# Nanobody mutations against a bacterial response regulator receiver protein

The target was a bacterial response regulator receiver protein.

Target sequence: MARIMIIDDSLVARMSLKACIPKDAGHELTEGNDGSVAIELYQSFKPDVTFMDLTMPGVDGIVALEAIRRLDPSARVIILTADIQRRTIERVTELGACAVVKKPPAKEAVLAELDKVLADGTKP

Its binding site was a mostly helical surface, with hydrophobic side chains lying among charged and polar ones.

Starting nanobody: QVQLQESGGGLVQPGGSLRLSCAASGFTFDALYMSWVRQAPGEGREWVSSILIRSGSTYYDDSVKGRFTIARDNVKNTLYLLMDSLKSDDTAVYYCTTLIIHIRRRRAYLVWGQGTQVTVSS

The predicted pose of the binder on its target:
Amino acid sequence: MARIMIIDDSLVARMSLKACIPKDAGHELTEGNDGSVAIELYQSFKPDVTFMDLTMPGVDGIVALEAIRRLDPSARVIILTADIQRRTIERVTELGACAVVKKPPAKEAVLAELDKVLADGTKP
Amino acid sequence: QVQLQESGGGLVQPGGSLRLSCAASGFTFDALYMSWVRQAPGEGREWVSSILIRSGSTYYDDSVKGRFTIARDNVKNTLYLLMDSLKSDDTAVYYCTTLIIHIRRRRAYLVWGQGTQVTVSS
Repeated sequence: MARIMIIDDSLVARMSLKACIPKDAGHELTEGNDGSVAIELYQSFKPDVTFMDLTMPGVDGIVALEAIRRLDPSARVIILTADIQRRTIERVTELGACAVVKKPPAKEAVLAELDKVLADGTKP
Repeated sequence: QVQLQESGGGLVQPGGSLRLSCAASGFTFDALYMSWVRQAPGEGREWVSSILIRSGSTYYDDSVKGRFTIARDNVKNTLYLLMDSLKSDDTAVYYCTTLIIHIRRRRAYLVWGQGTQVTVSS
């Protein structure tokens, strides 16, 4: 069970990602629709993992990733993006993203990355 | 350049109170929020409280909720942490921080003060 934050300016994208996450695992979910909301929620919700879209108006996902990683160097952020250009992937990796998942995400890819993050941080 | 200077720390008995101040200068970019972070000897840095600059919304770690109050004076550009009911576990160096977001440059910067010591002992 984990605290999961989902950040995307598209309601449909957030609904699709939530559908990939097991409901019977007791996860606590929160949602935000832009990068500044993500930064605010990071401090108050204290997520174990954040799924974050890159393209958002105002504070975008790259800026939000950098901000969150500056606030918490152990933050676990999984980037969701339709933009798979090498430069973009290099940038988010340099900023400390745990993984990059191509949109639209396959359920199996979401679960694989979630399981990796939970295994790394679930020491009882 | 954004600069932060903390003051108001000191030695206090358990149950006592302190007010920390953080004077901020050189704001040439939009700040998203300001925070207090503390560090006890031999420990990592622990987030304490934040205030969002534009909305004034405040957030607290559970360990200080109900005892600490964060506030900002927009006229003096000063951040405060009002600490009541102090416990020995609150002993730490307290740092003021601010997160600067530069949307056009697509960068985020975290600025730290030098810290002020708070010691709670009987």

The target's Ile39, Val59, Val63, Ala67 and Leu71 formed the hydrophobic part, while Glu40, Lys46, Asp60, Glu66, Arg70 and Arg91 supplied the charges. Numbering is sequential along each chain and follows no antibody scheme. Every binding outcome here rests on a computed assessment of a predicted structure, and nothing was measured.

## A108Y

The binder's Ala108, in CDR3, lay against the target's Glu66 and Ala67, and its backbone hydrogen-bonded to Glu66 and Arg70. When A108Y was applied, predicted binding went down sharply. The mutant had no reliable pose, probably because a ring could not fit where the backbone came so close to the helix.

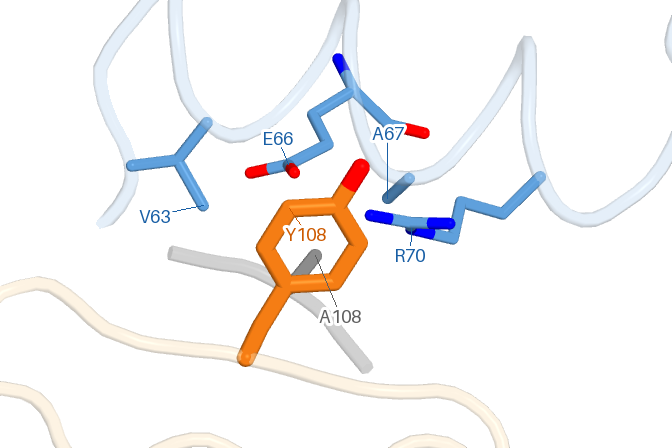
A108Y laid onto the earlier pose, with the old side chain gray, the new one orange and target residues Val63, Glu66, Ala67 and Arg70 blue. Only one of the repeated predictions is pictured each time, with dashes for its possible hydrogen bonds; some don't hold up in repeat predictions, and the text doesn't count them.

## L52H + L99W

Leu52 in CDR2 touched the target's Glu40, and Leu99 in CDR3 touched its Ala67. With L52H + L99W, binding was predicted to be poorer. No dependable complex emerged. Tryptophan may have crowded the helix, but neither mutation was tested alone.

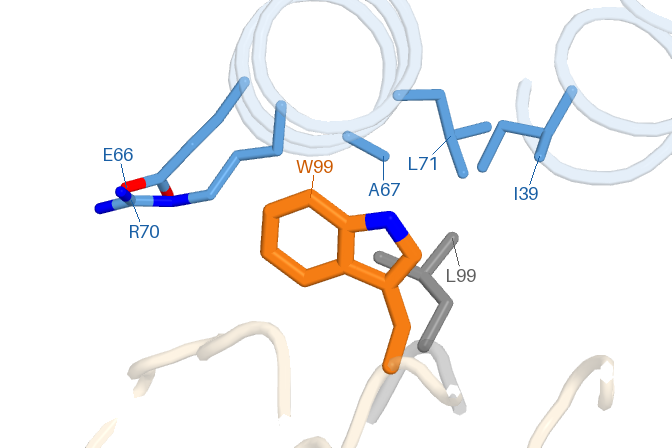
L99W laid onto the earlier pose, near target Ile39, Ala67, Arg70 and Leu71.

## R107V + A108D

Arg107 in CDR3 formed a salt bridge with the target's Glu66, close to its Arg70 and Arg91, while Ala108 hugged the same helix. When R107V + A108D went into the binder, computed affinity fell steeply. The pose became uncertain. Removing a positive charge and adding a negative one beside Glu66 plausibly turned attraction into repulsion.

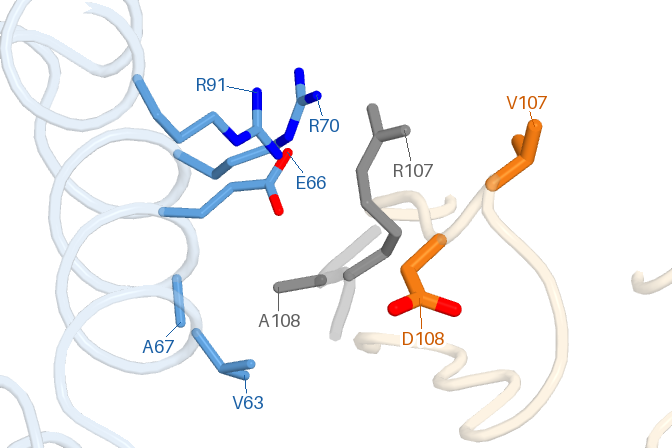
R107V + A108D laid onto the earlier pose, near target Glu66, Ala67, Arg70 and Arg91.

## I103L + L110F

In CDR3, Ile103 met the target's loop at Gly58 and Val59, and Leu110 rested on its Arg70 and Leu71. After I103L + L110F, the modelled binder held on more loosely than the running best. It could not be placed with confidence. Both positions stayed hydrophobic, which suggested a problem of shape at one or both.

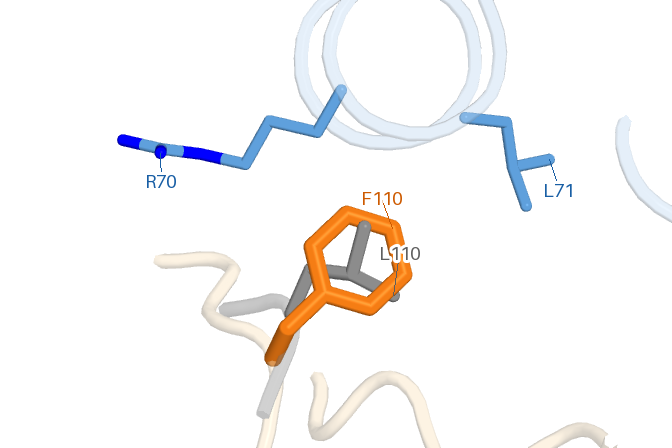
L110F beside target Arg70 and Leu71.

## I101L

Ile101 in CDR3 contacted the target's Val63. Where I101L was made, predicted affinity was roughly preserved, and the starting design remained the running best. Leucine reached the target's Ile39 and Val59 as well as Val63, and the binder's Tyr33 gained a hydrogen bond to target Gln43. These added contacts brought no clear benefit.

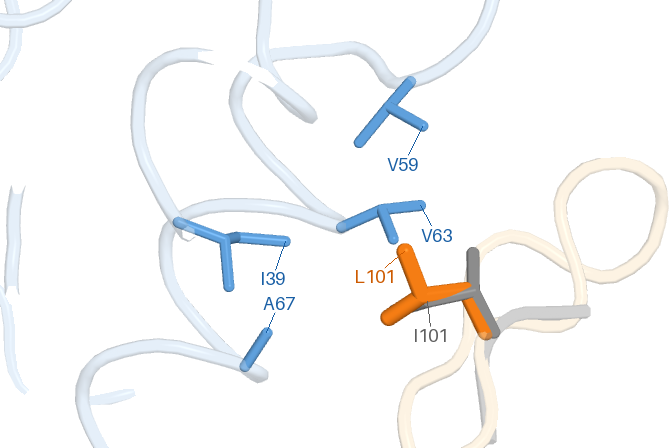
I101L among target Ile39, Val59, Val63 and Ala67.

## Y33L

Tyr33 in CDR1 lay across the target's Ile39, Gln43 and Leu71. The Y33L mutant was predicted to engage the target far more strongly and became the running best. Leucine only grazed Ile39 and Glu40, while the binder's Arg107 gained packing against target Glu66. The contacts did not readily explain so large a gain; perhaps losing the bulky ring let the rest of the interface settle.

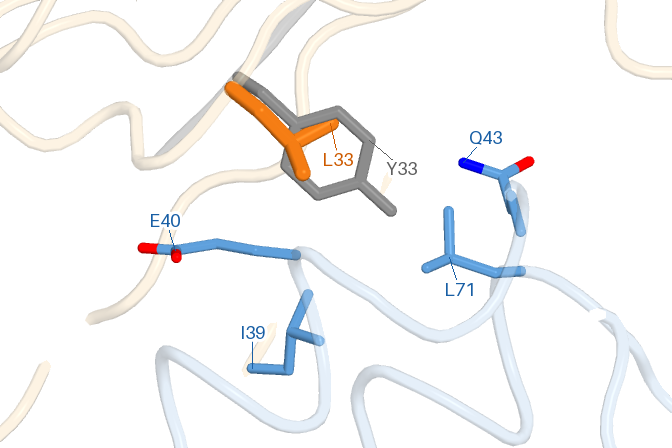
Y33L near target Ile39, Glu40, Gln43 and Leu71.

## I103T + L110E

The binder's Ile103 now only brushed the target's Gly58, while Leu110 still covered target Arg70 and Leu71. When I103T + L110E was applied, predicted binding dropped a long way. No trustworthy pose resulted. Both mutations removed hydrophobic surface, and a carboxylate beside Leu71 may have cost more than pairing with Arg70 could repay.

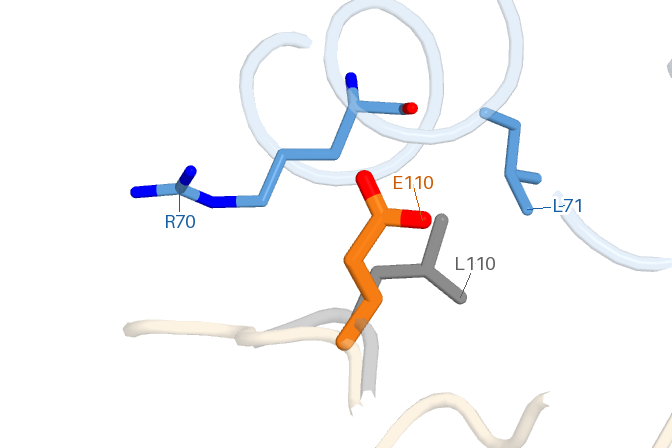
L110E laid onto the earlier pose, beside target Arg70 and Leu71.

## R107N

The binder's Arg107 both packed and paired with the target's Glu66, despite the like charges of target Arg70 and Arg91. With R107N, binding was expected to be poorer. Asparagine made only glancing contact with Val63 and Glu66. The salt bridge was apparently worth more than any relief from repulsion.

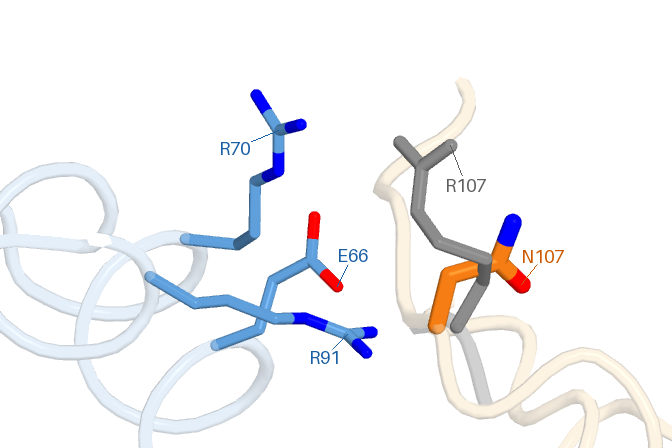
R107N near target Glu66, Arg70 and Arg91.

## Y109W

Tyr109 in CDR3 scarcely reached the target's Arg70. When Y109W was introduced, computed affinity fell. Tryptophan made no better contact. The binder's Tyr59 gained packing and a hydrogen bond with target Glu40, but its Trp47 left target Ser44 and its Ala108 lost the backbone bond to Arg70. The larger ring may have shifted the neighboring backbone.

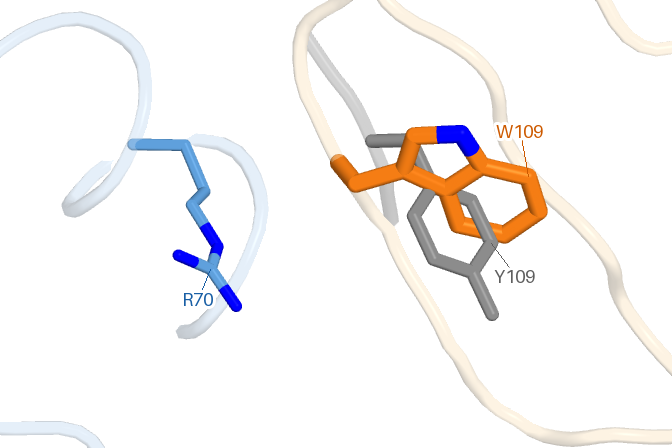
Y109W beside target Arg70.

## L52I

The binder's Leu52 leaned on the target's Glu40. After L52I, the modelled binder held on more tightly, and the mutation joined Y33L in the running best. Isoleucine kept the Glu40 contact, and the binder's Tyr59 gained packing with target Leu41. Branching nearer the backbone may have seated CDR2 better.

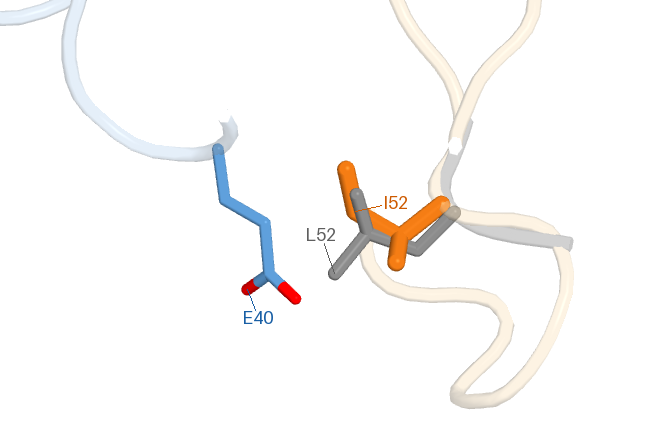
L52I beside target Glu40.

## L32N + R106Q

Leu32 in CDR1 touched the target's Ile39, while Arg106 in CDR3 formed a salt bridge with target Asp60 and lay along Val63. Where L32N + R106Q was made, predicted affinity slipped a long way. Asparagine hardly met Ile39, and glutamine kept Val63 but offered Asp60 only a hydrogen bond. Contacts elsewhere were both gained and lost. Weaker hydrophobic packing, the missing charge pair or both were probably responsible.

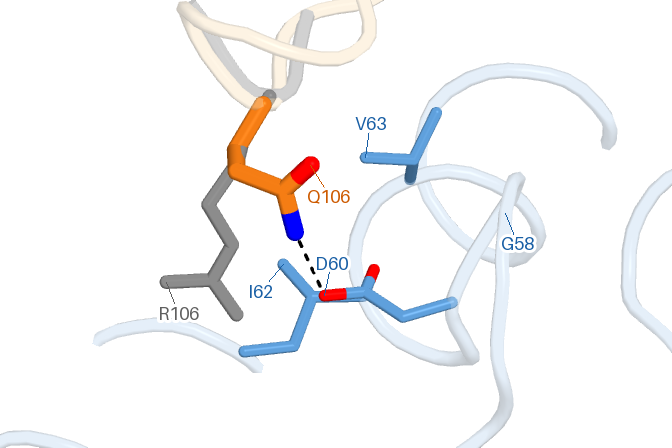
R106Q near target Gly58, Asp60, Ile62 and Val63.

## L32F + I101L

The binder's Leu32 and Ile101 contacted the target's Ile39 and Val63, respectively. The L32F + I101L mutant was predicted to engage the target more strongly than the running best, and both mutations were carried forward.

Phenylalanine covered target Ser36 and Ile39, and leucine spanned Ile39, Val59 and Val63. The binder's Tyr59 also gained packing and a hydrogen bond with target Glu40, and its Arg106 reached target Ile62. Fuller burial of Ile39 was a plausible cause. I101L had been neutral alone, which pointed toward L32F, although that comparison came from a different background.

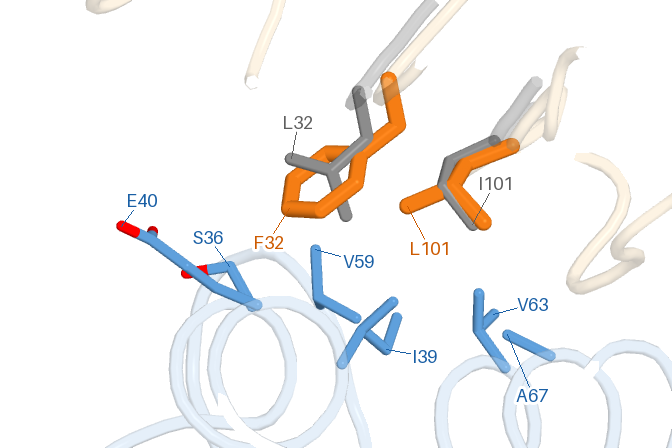
L32F + I101L near target Ser36, Ile39, Val59 and Val63.

## L101Y

The binder's Leu101 sat among the target's Ile39, Val59 and Val63. When L101Y was applied, predicted binding went down heavily. The mutant found no convincing pose. A patch that accepted isoleucine and leucine probably lacked room for a long ring with a polar tip.

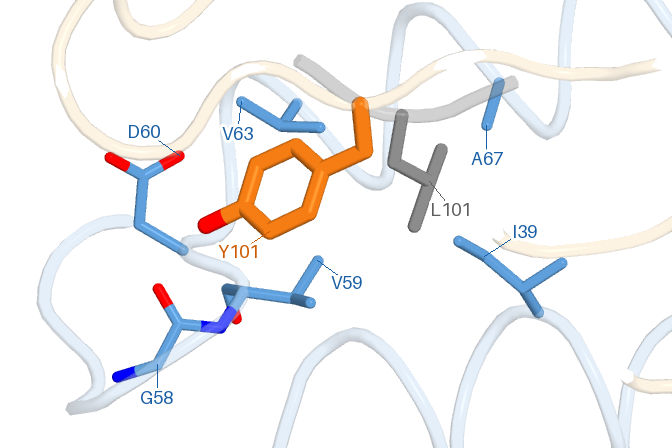
L101Y near target Ile39, Val59, Asp60 and Val63.

## A108K

The binder's Ala108 still nestled against target Glu66 and Ala67, with backbone bonds to Glu66 and Arg70. With A108K, binding was expected to be far poorer. The placement was again unreliable. Aromatic and basic replacements had now fared badly alone, as had an acidic one in a pair, so size seemed the common obstacle.

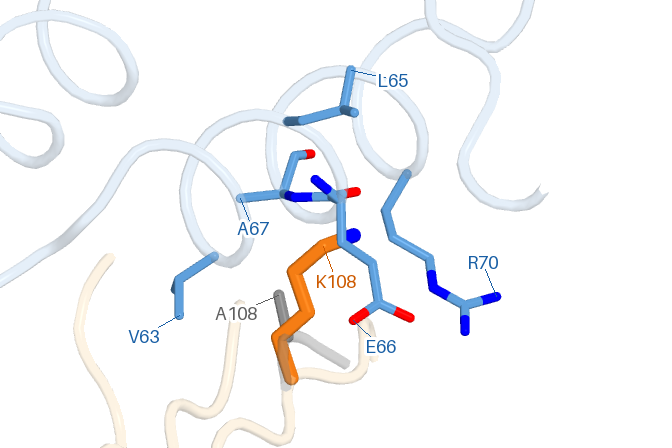
A108K laid onto the earlier pose, near target Val63, Glu66, Ala67 and Arg70.

## L101K + R106W

The binder's Leu101 occupied the hydrophobic patch. Its Arg106 paired with target Asp60, lay on Ile62 and Val63, and made a backbone hydrogen bond to Arg91. When L101K + R106W went in, computed affinity fell drastically. No well-defined complex was obtained. Burying a charge and removing a salt bridge could each have contributed.

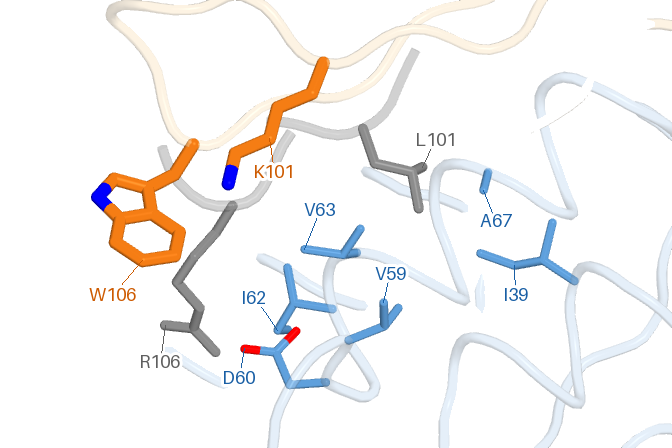
L101K + R106W laid onto the earlier pose, near target Ile39, Val59, Asp60, Ile62 and Val63.

## S57T + L110F

Ser57 in CDR2 skimmed the target's Glu40, and Leu110 lay on target Arg70 and Leu71. After S57T + L110F, the modelled binder held on far more loosely than the running best. Threonine made no steady contact, while phenylalanine kept both of leucine's partners and the binder's Tyr109 settled against Arg70. However, the binder's Trp47 lost target Gln43 and Ser44, and its Tyr59 lost target Leu41. Either mutation might have tilted the nanobody away from that helix.

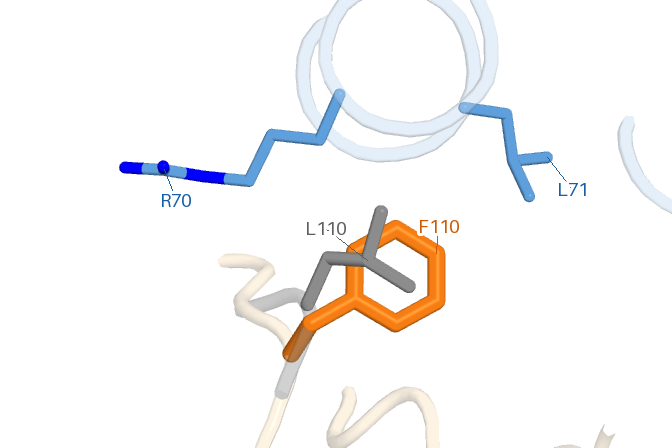
L110F next to target Arg70 and Leu71.

## L110A

Leu110 gave the binder nonpolar contact with the target's Arg70 and Leu71. Where L110A was made, predicted affinity slipped. Alanine lost Leu71 and only just reached Arg70, although the binder's Phe32 gained contact with target Glu40. A methyl group was probably too short to cover this patch.

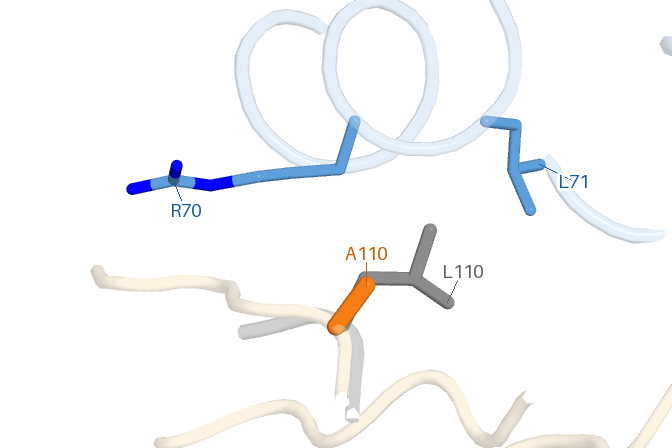
L110A beside target Arg70 and Leu71.

## The best design and what the target favored

The best design carried L32F + Y33L + L52I + I101L. It was predicted to bind far better than the start, with a confidently modelled interface.

Final nanobody: QVQLQESGGGLVQPGGSLRLSCAASGFTFDAFLMSWVRQAPGEGREWVSSIIIRSGSTYYDDSVKGRFTIARDNVKNTLYLLMDSLKSDDTAVYYCTTLILHIRRRRAYLVWGQGTQVTVSS

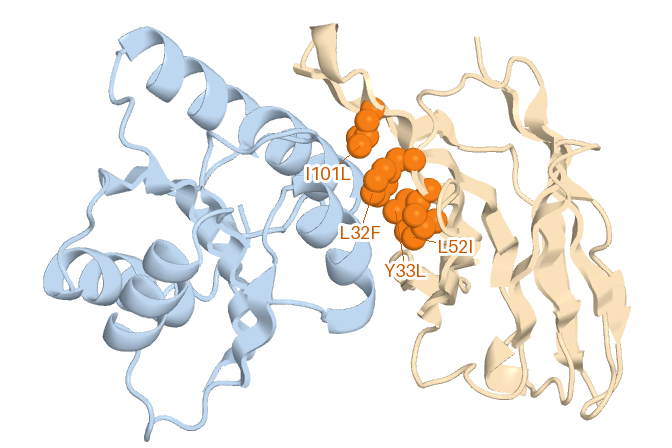
The whole final complex, with the target pale blue, the binder pale orange and side chains that differ from the start as orange spheres.

CDR3 carried much of the interface. The predictions favored medium aliphatic side chains on the target's hydrophobic surface: leucine or isoleucine at binder position 101 against Val63, and leucine at 110 against Arg70 and Leu71. They favored a small alanine at 108, where the backbone bonded to the helix, and arginine at 107 opposite target Glu66. The binder's Arg106, opposite target Asp60, also looked worth keeping, as did its Leu99 and Ile103, though these were only mutated in pairs.

Along the target helix bearing Ile39, the preferred binder had phenylalanine at 32, leucine in place of tyrosine at 33 and isoleucine at 52. Its Trp47, Ser50 and Tyr59 added contacts there, and its Asp61 paired with target Lys46; none of these was varied.

The predictions argued against bulk at binder position 108, tyrosine at 101, tryptophan at 109, a shortened side chain at 110 and loss of the Glu66 salt bridge. Paired mutations also cast doubt on phenylalanine at 110 and on polar or charged residues at 32, 101 and 110.